An arginine-rich surface poses an awkward chemical problem: its long, charged side chains are flexible and well hydrated, and a binder must make up for the water it displaces. At this site on the probable endolytic peptidoglycan transglycosylase RlpA from Verrucomicrobiaceae, arginines and histidines accompany a small hydrophobic patch on the strands.

Target sequence: MRLPILAPVVVLLASCGTPPPVPSTAPSPTVVETQHGIASIYMDRRTASGERFHAGALTAAHRNWPMGTLVRCTHIHTGRSVVVRINDRGPYMRGRVIDLTPAAASSIGLTRGHGLCRVRIERLR

The starting design is a helical minibinder of 67 residues: DEEIFDRLIEAFRDGDEEAVLAYLRVLAEQSEGVFARLMESADELIDDPEEYDRLRELVFDFIDEQQ

Backbone model:
Amino acid sequence: MRLPILAPVVVLLASCGTPPPVPSTAPSPTVVETQHGIASIYMDRRTASGERFHAGALTAAHRNWPMGTLVRCTHIHTGRSVVVRINDRGPYMRGRVIDLTPAAASSIGLTRGHGLCRVRIERLR
Amino acid sequence: DEEIFDRLIEAFRDGDEEAVLAYLRVLAEQSEGVFARLMESADELIDDPEEYDRLRELVFDFIDEQQ
Repeated sequence: MRLPILAPVVVLLASCGTPPPVPSTAPSPTVVETQHGIASIYMDRRTASGERFHAGALTAAHRNWPMGTLVRCTHIHTGRSVVVRINDRGPYMRGRVIDLTPAAASSIGLTRGHGLCRVRIERLR
Repeated sequence: DEEIFDRLIEAFRDGDEEAVLAYLRVLAEQSEGVFARLMESADELIDDPEEYDRLRELVFDFIDEQQ
């Protein structure tokens, strides 16, 4: 039984498995629009962009910002931020401005117990 | 949980802030996502935007004080 040692190349392509730190040398992104409101945690089966929903992805739903838009979402109380990519539509409830995947919510301290938090969202260019 | 939401909203409309806070403390001990469900119920029951905004502020002030 001969397996080339390089057959695990797929595994070794993930050998730098920690993502590099976000480049500290990158200039701050330009904020082109800011909204304040409520973030919620959501689950879906398919997104409005046609992508599959992934609870572990850093993506979000927004009513009308373009698909693919990068958004910095800051939890007002914790001060923590996450950058998400818009790939879905909604939320449509009064005062809600963004729905976050569970992974994105967890990263800013939005607890499943409360399910809601106040946020500032910044559309980035 | 719907019956508690209705009673909370009724107490809010009566101006009984002490009762509202008591209901919020009860809800805080309940299942996950309870405040999201409360605000969904309030969205259905309260048409007046100023009244809805006042309840929302009261709920989020309570949530923020719990953190």

All structures and binding effects described here, however plausible, are computed predictions and have not been measured. Each round makes one or more replacements in the parent, the best design so far.

## Round 1: Tyr52

Tyr52 to Arg, in helix 4, is predicted to bind worse. The parent's tyrosine lies against target Arg94, whereas the variant has no reliable docked position. Swapping an aromatic partner for another positive charge probably repels that arginine. Tyr52 stays.

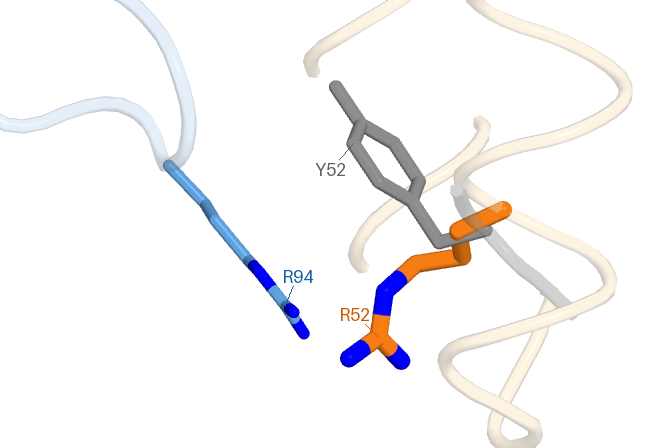
Tyr52 to Arg near target Arg94, with the old side chain gray, the new one orange and target residues blue. These views use one predicted model apiece and draw its polar contacts as dashes; only those that persist from model to model count as bonds in the text.

## Round 2: Glu32 and Gln66

Glu32 to Lys with Gln66 to Ser is disfavored by the calculation. In the parent, loop residue Glu32 forms a salt bridge with target Arg112, while Gln66 in helix 4 only grazes target His114. The variant cannot be placed with confidence. Charge reversal is the likelier cause, though this round cannot separate the replacements, and both are dropped.

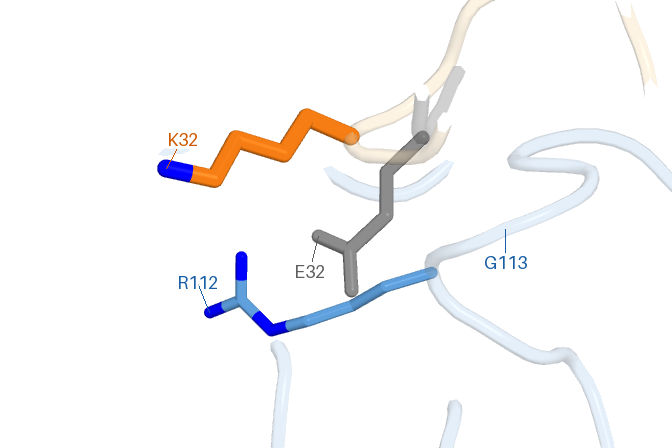
Glu32 to Lys beside target Arg112 and Gly113.

## Round 3: Asp43

With Asp43 to Glu, in helix 3, computed binding goes down. The aspartate touches target Met93 and holds target Arg94 through a salt bridge and a backbone hydrogen bond. Glutamate keeps the charge but gives no dependable complex, suggesting that its extra methylene spoils the fit. The parent stands.

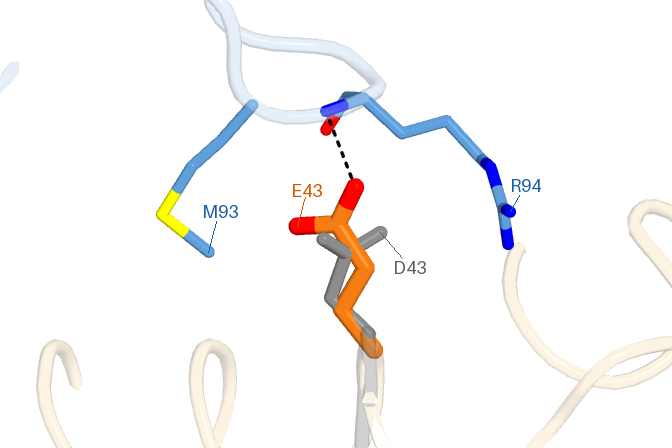
Asp43 to Glu with target Met93 and Arg94.

## Round 4: Glu32

Glu32 to Lys, now alone, is expected to hurt. The parent's salt bridge to target Arg112 gives way to an uncertain binding mode, plausibly because like charges face each other. The lysine is therefore harmful even without the serine of round 2, and Glu32 is retained.

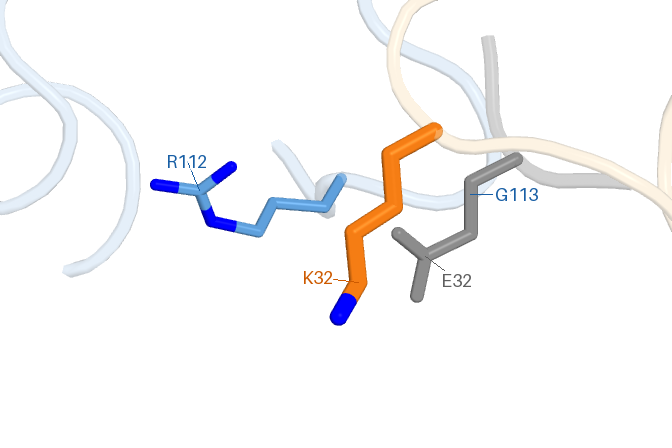
Glu32 to Lys near target Arg112 and Gly113.

## Round 5: Ala36 and Glu57

Ala36 to Leu with Glu57 to Gln reduces predicted binding. Ala36, in helix 3, rests on target Leu116 and makes a backbone hydrogen bond to target Arg96; Glu57, in helix 4, pairs with the charge of target Arg118. No clear complex emerges. Leucine may crowd a tight spot, but its effect is not isolated, and neither replacement is kept.

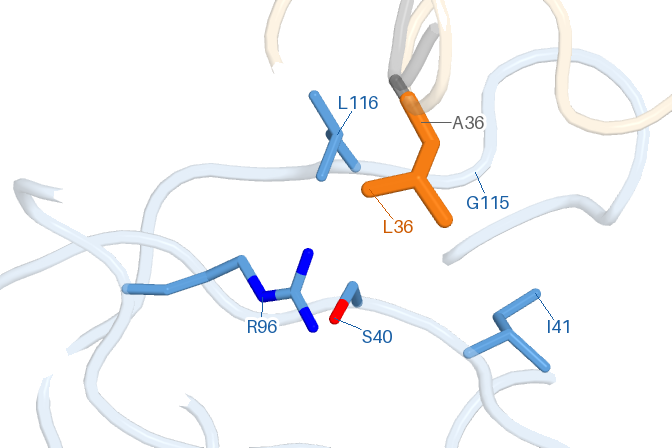
Ala36 to Leu among target Ser40, Ile41, Arg96 and Leu116.

## Round 6: Pro49

Pro49 to Ser, in helix 4, leaves predicted binding essentially unchanged. Either residue only brushes target Arg94, so little seems to depend on this side chain. The parent keeps its proline.

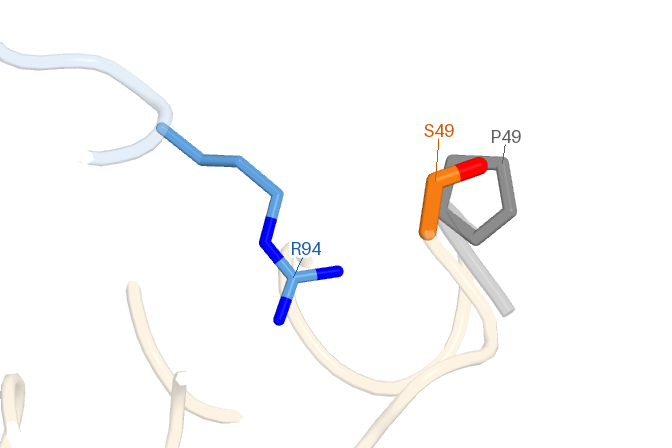
Pro49 to Ser near target Arg94.

## Round 7: Phe35 and Gln67

Phe35 to Tyr with Gln67 to Asn is predicted to bind worse. Phe35 in helix 3 leans on target His114, and the binder's terminal Gln67 meets target His77 and His114. The variant's placement is unresolved. An added hydroxyl or a shorter amide could disturb this histidine-lined edge, and both replacements are discarded.

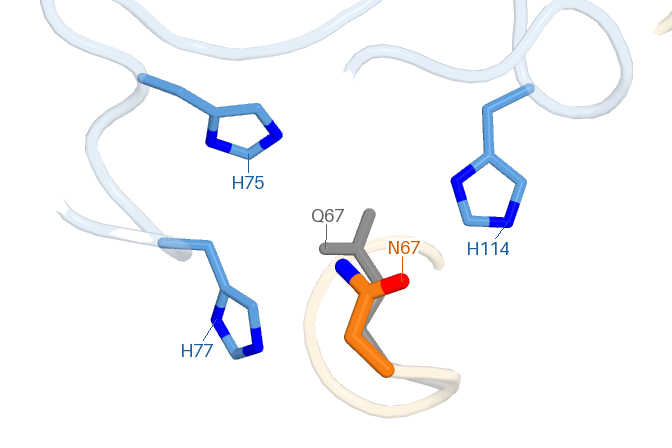
Gln67 to Asn with target His75, His77 and His114.

## Round 8: Gly33 and Asp64

For Gly33 to Ala with Asp64 to Ser, computed binding goes down. The loop glycine shares a backbone-to-backbone hydrogen bond with target Arg112. Asp64, in helix 4, touches target His77 and forms a salt bridge with target Arg118. The variant docks unconvincingly, perhaps through loop strain, loss of charge or both. The parent remains.

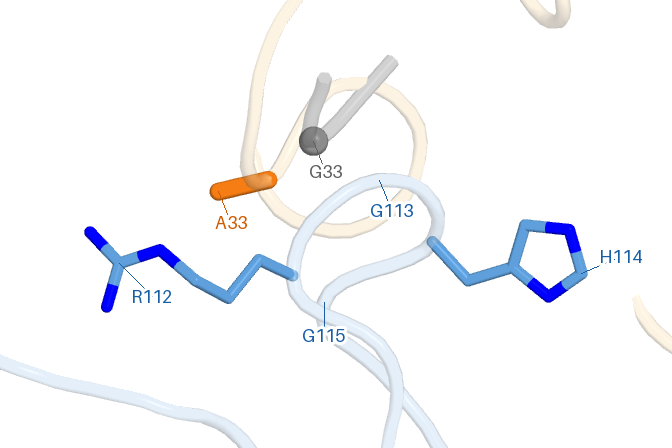
Gly33 to Ala beside target Arg112, Gly113, His114 and Gly115.

## Round 9: Leu8

Leu8 to Ala, in helix 1, is favored by the calculation. Neither residue keeps contact with the target, although binder Gln67 gains a hydrogen bond to target His77. The helices may settle differently around the smaller side chain, but local contacts do not explain the gain. Ala8 is carried forward.

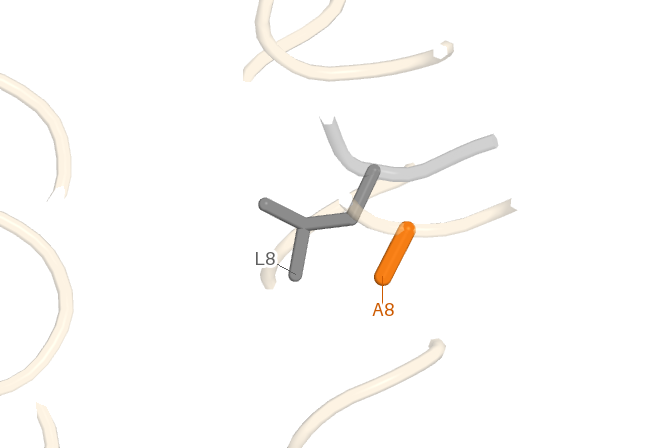
Leu8 to Ala, with no target residue close enough to draw.

## Round 10: Met39

Met39 to Gln, in helix 3, is predicted to bind far worse. Methionine lies against target Leu116, and the glutamine variant has no trustworthy bound arrangement. In this parent, the amide may give up a hydrophobic contact without finding polar partners in return. The replacement is not taken.

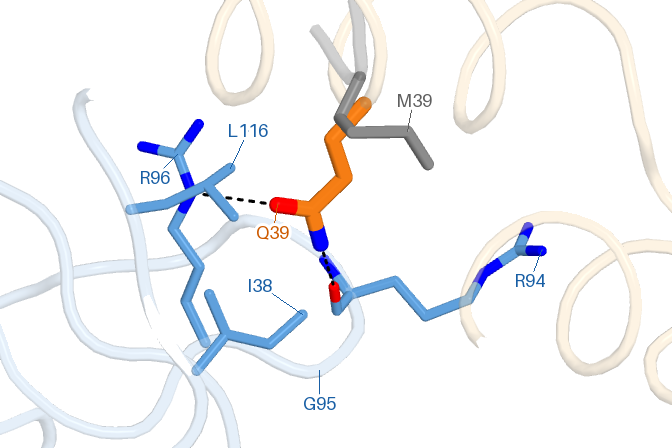
Met39 to Gln among target Ile38, Arg94, Arg96 and Leu116.

## Round 11: Phe60

Phe60 to Leu, in helix 4, improves predicted binding. Leucine keeps the ring's contacts with target Ile38, Cys117 and Arg118, but not Leu116. Binder Asp61 gains a salt bridge to target Arg118, and binder Gln66 settles against target His114.

The binder also loses the Met39 contact with target Leu116, the Asp43 backbone hydrogen bond to target Arg94 and the Gln67 hydrogen bond to target His77. A smaller hydrophobe may let helix 4 sit better overall. Leu60 joins the parent.

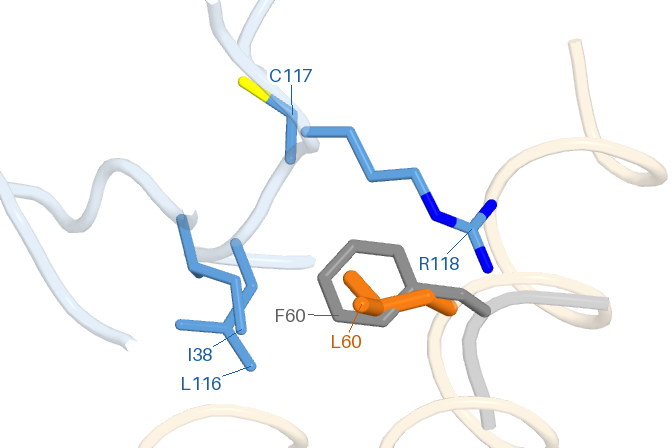
Phe60 to Leu with target Ile38, Leu116, Cys117 and Arg118.

## Round 12: Glu57 and Asp64

Glu57 to Asn with Asp64 to Glu, both in helix 4, is expected to help. Asn57 offers target Arg118 a hydrogen bond in place of a salt bridge, while Glu64 preserves the contact with target His77 and the salt bridge to Arg118. Binder Asp43 recovers its backbone hydrogen bond to target Arg94, binder Leu60 reaches target Leu116, and binder Gly33 loses a backbone hydrogen bond with target Gly113.

With acids at binder positions 61 and 64, a charge at 57 may be dispensable. Both replacements are kept and share the credit.

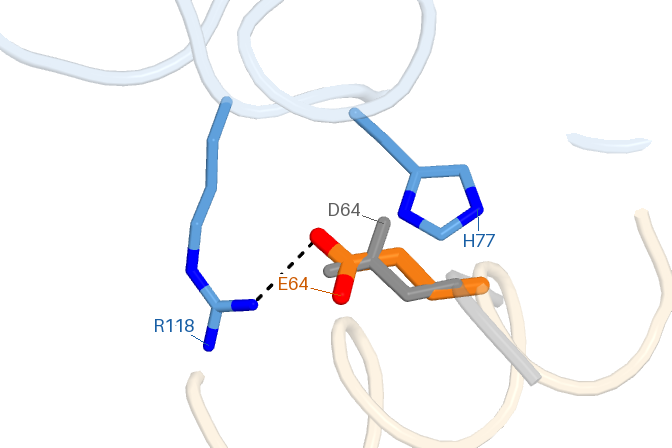
Asp64 to Glu with target His77 and Arg118.

## Round 13: Glu32

Glu32 to Pro is disfavored by the calculation. Proline still touches target Arg112 but cannot form the salt bridge. Together with the lysine result, this suggests that the acid is useful, though proline may also constrain the loop. Glu32 stays.

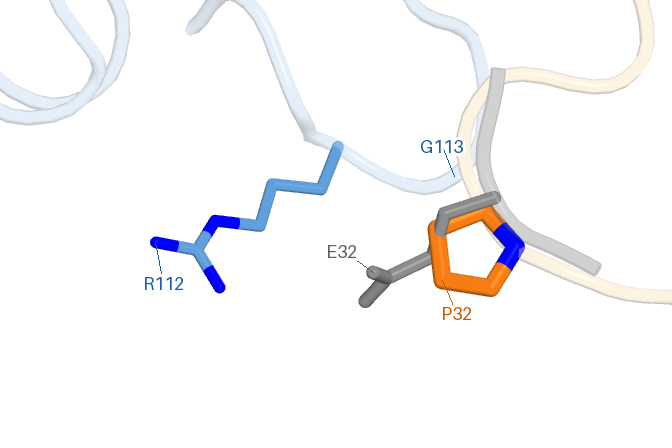
Glu32 to Pro beside target Arg112 and Gly113.

## Round 14: Asp14 and Arg56

With Asp14 to Arg and Arg56 to Glu, computed binding goes up. Position 14, in helix 1, has no lasting target contact in either form, and position 56, in helix 4, touches target Ile38 both before and after. The contacts thus offer no explanation, though moving positive charge away from an arginine-rich surface could help. The pair enters the parent.

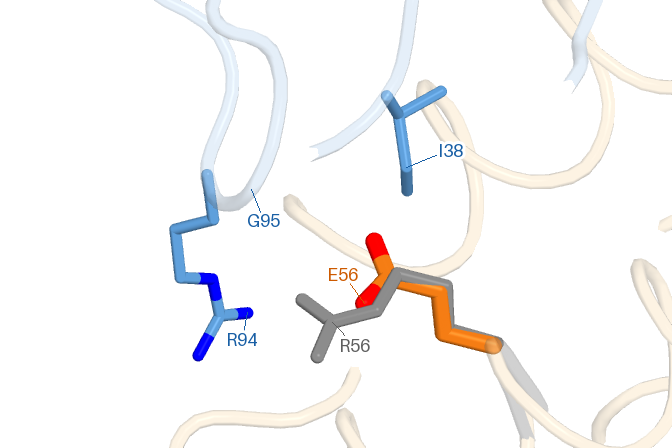
Arg56 to Glu near target Ile38, Arg94 and Gly95.

## Round 15: Met39

Met39 to Gly reduces predicted binding. By now the methionine only skims target Met93, Arg96 and Leu116. Glycine stays marginally in touch with Met93 and Arg96, and binder Glu40 loses its salt bridge to target Arg96. Glycine may leave a gap or loosen helix 3, and it is not adopted.

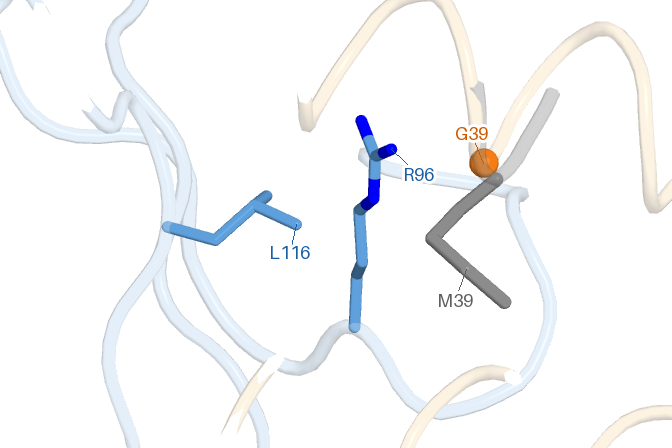
Met39 to Gly with target Arg96 and Leu116.

## Round 16: Met39 and Glu56

Met39 to Gln with Glu56 to Met is predicted to bind better. Gln39 lies against target Met93 and hydrogen-bonds to target Arg96 and the backbone of target Arg94. Met56 only brushes target Ile38 and Leu116, where glutamate rested on Ile38. Binder Phe35 gains contact with target Leu116, and binder Asp47 and Tyr52 gain backbone-mediated hydrogen bonds with target Arg94. Binder Glu40 loses its salt bridge to target Arg96.

The same glutamine is strongly disfavored in round 10, so its value evidently depends on context. Met56, the intervening replacements or both may let the amide find partners. Both replacements are kept.

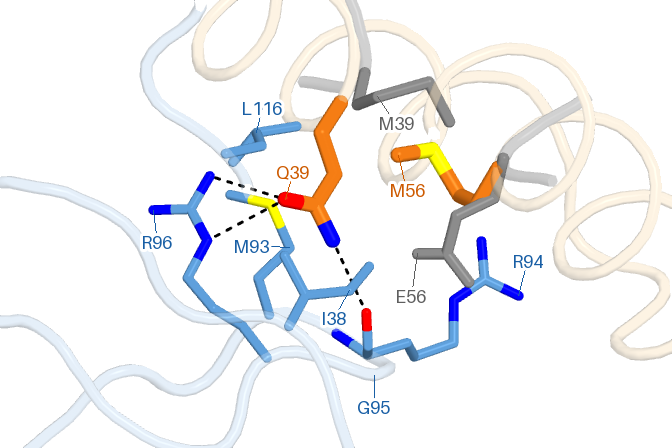
Met39 to Gln and Glu56 to Met among target Ile38, Met93, Arg94, Arg96 and Leu116.

## The resulting design

The round 16 design is the best overall and is predicted to bind far better than the start, with a confidently modelled interface. It carries Ala8, Arg14, Gln39, Met56, Asn57, Leu60 and Glu64.

Final sequence: DEEIFDRAIEAFRRGDEEAVLAYLRVLAEQSEGVFARLQESADELIDDPEEYDRLMNLVLDFIEEQQ

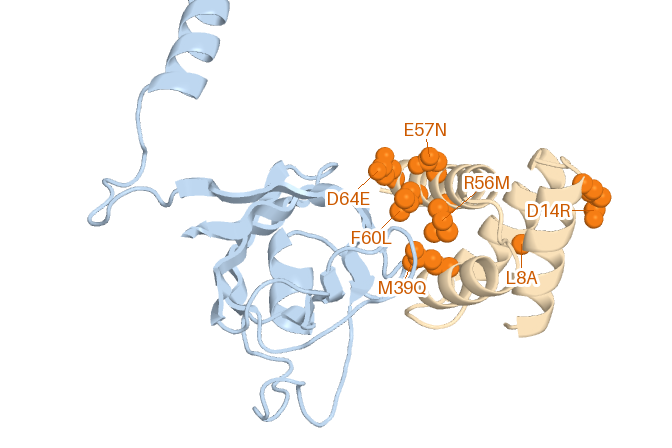
The final complex, with the target pale blue, the binder pale orange and side chains that differ from the start as orange spheres.

## What this target wants

The predictions favor a binder that gives the target's arginines well-placed acidic or polar partners. Target Arg94 takes the short acid Asp43 and the aromatic Tyr52, supported by the loop at binder positions 46 and 47. Target Arg118 takes binder Asn57, Asp61 and Glu64. Target Arg112 meets the backbone of binder Gly33 and the side chain of Glu32, which is preferred to lysine or proline even though the final model shows no salt bridge there.

For the hydrophobic patch, the calculations favor leucine over phenylalanine at binder position 60, against target Ile38 and Cys117, with binder Phe35 and the small Ala36 covering target Leu116. Binder Ile63, Gln66 and Gln67 line the target's histidines. Glutamine at binder position 39 links target Arg94 and Arg96, but is favored only in the later setting that includes Met56.

The predictions argue against positive charge at binder positions 32 and 52, proline at 32, a longer acid at 43 and glycine at 39. Extra bulk at 33, 35 or 36, serine at 64 and asparagine at 67 are also suspect, though each is tested only as part of a pair.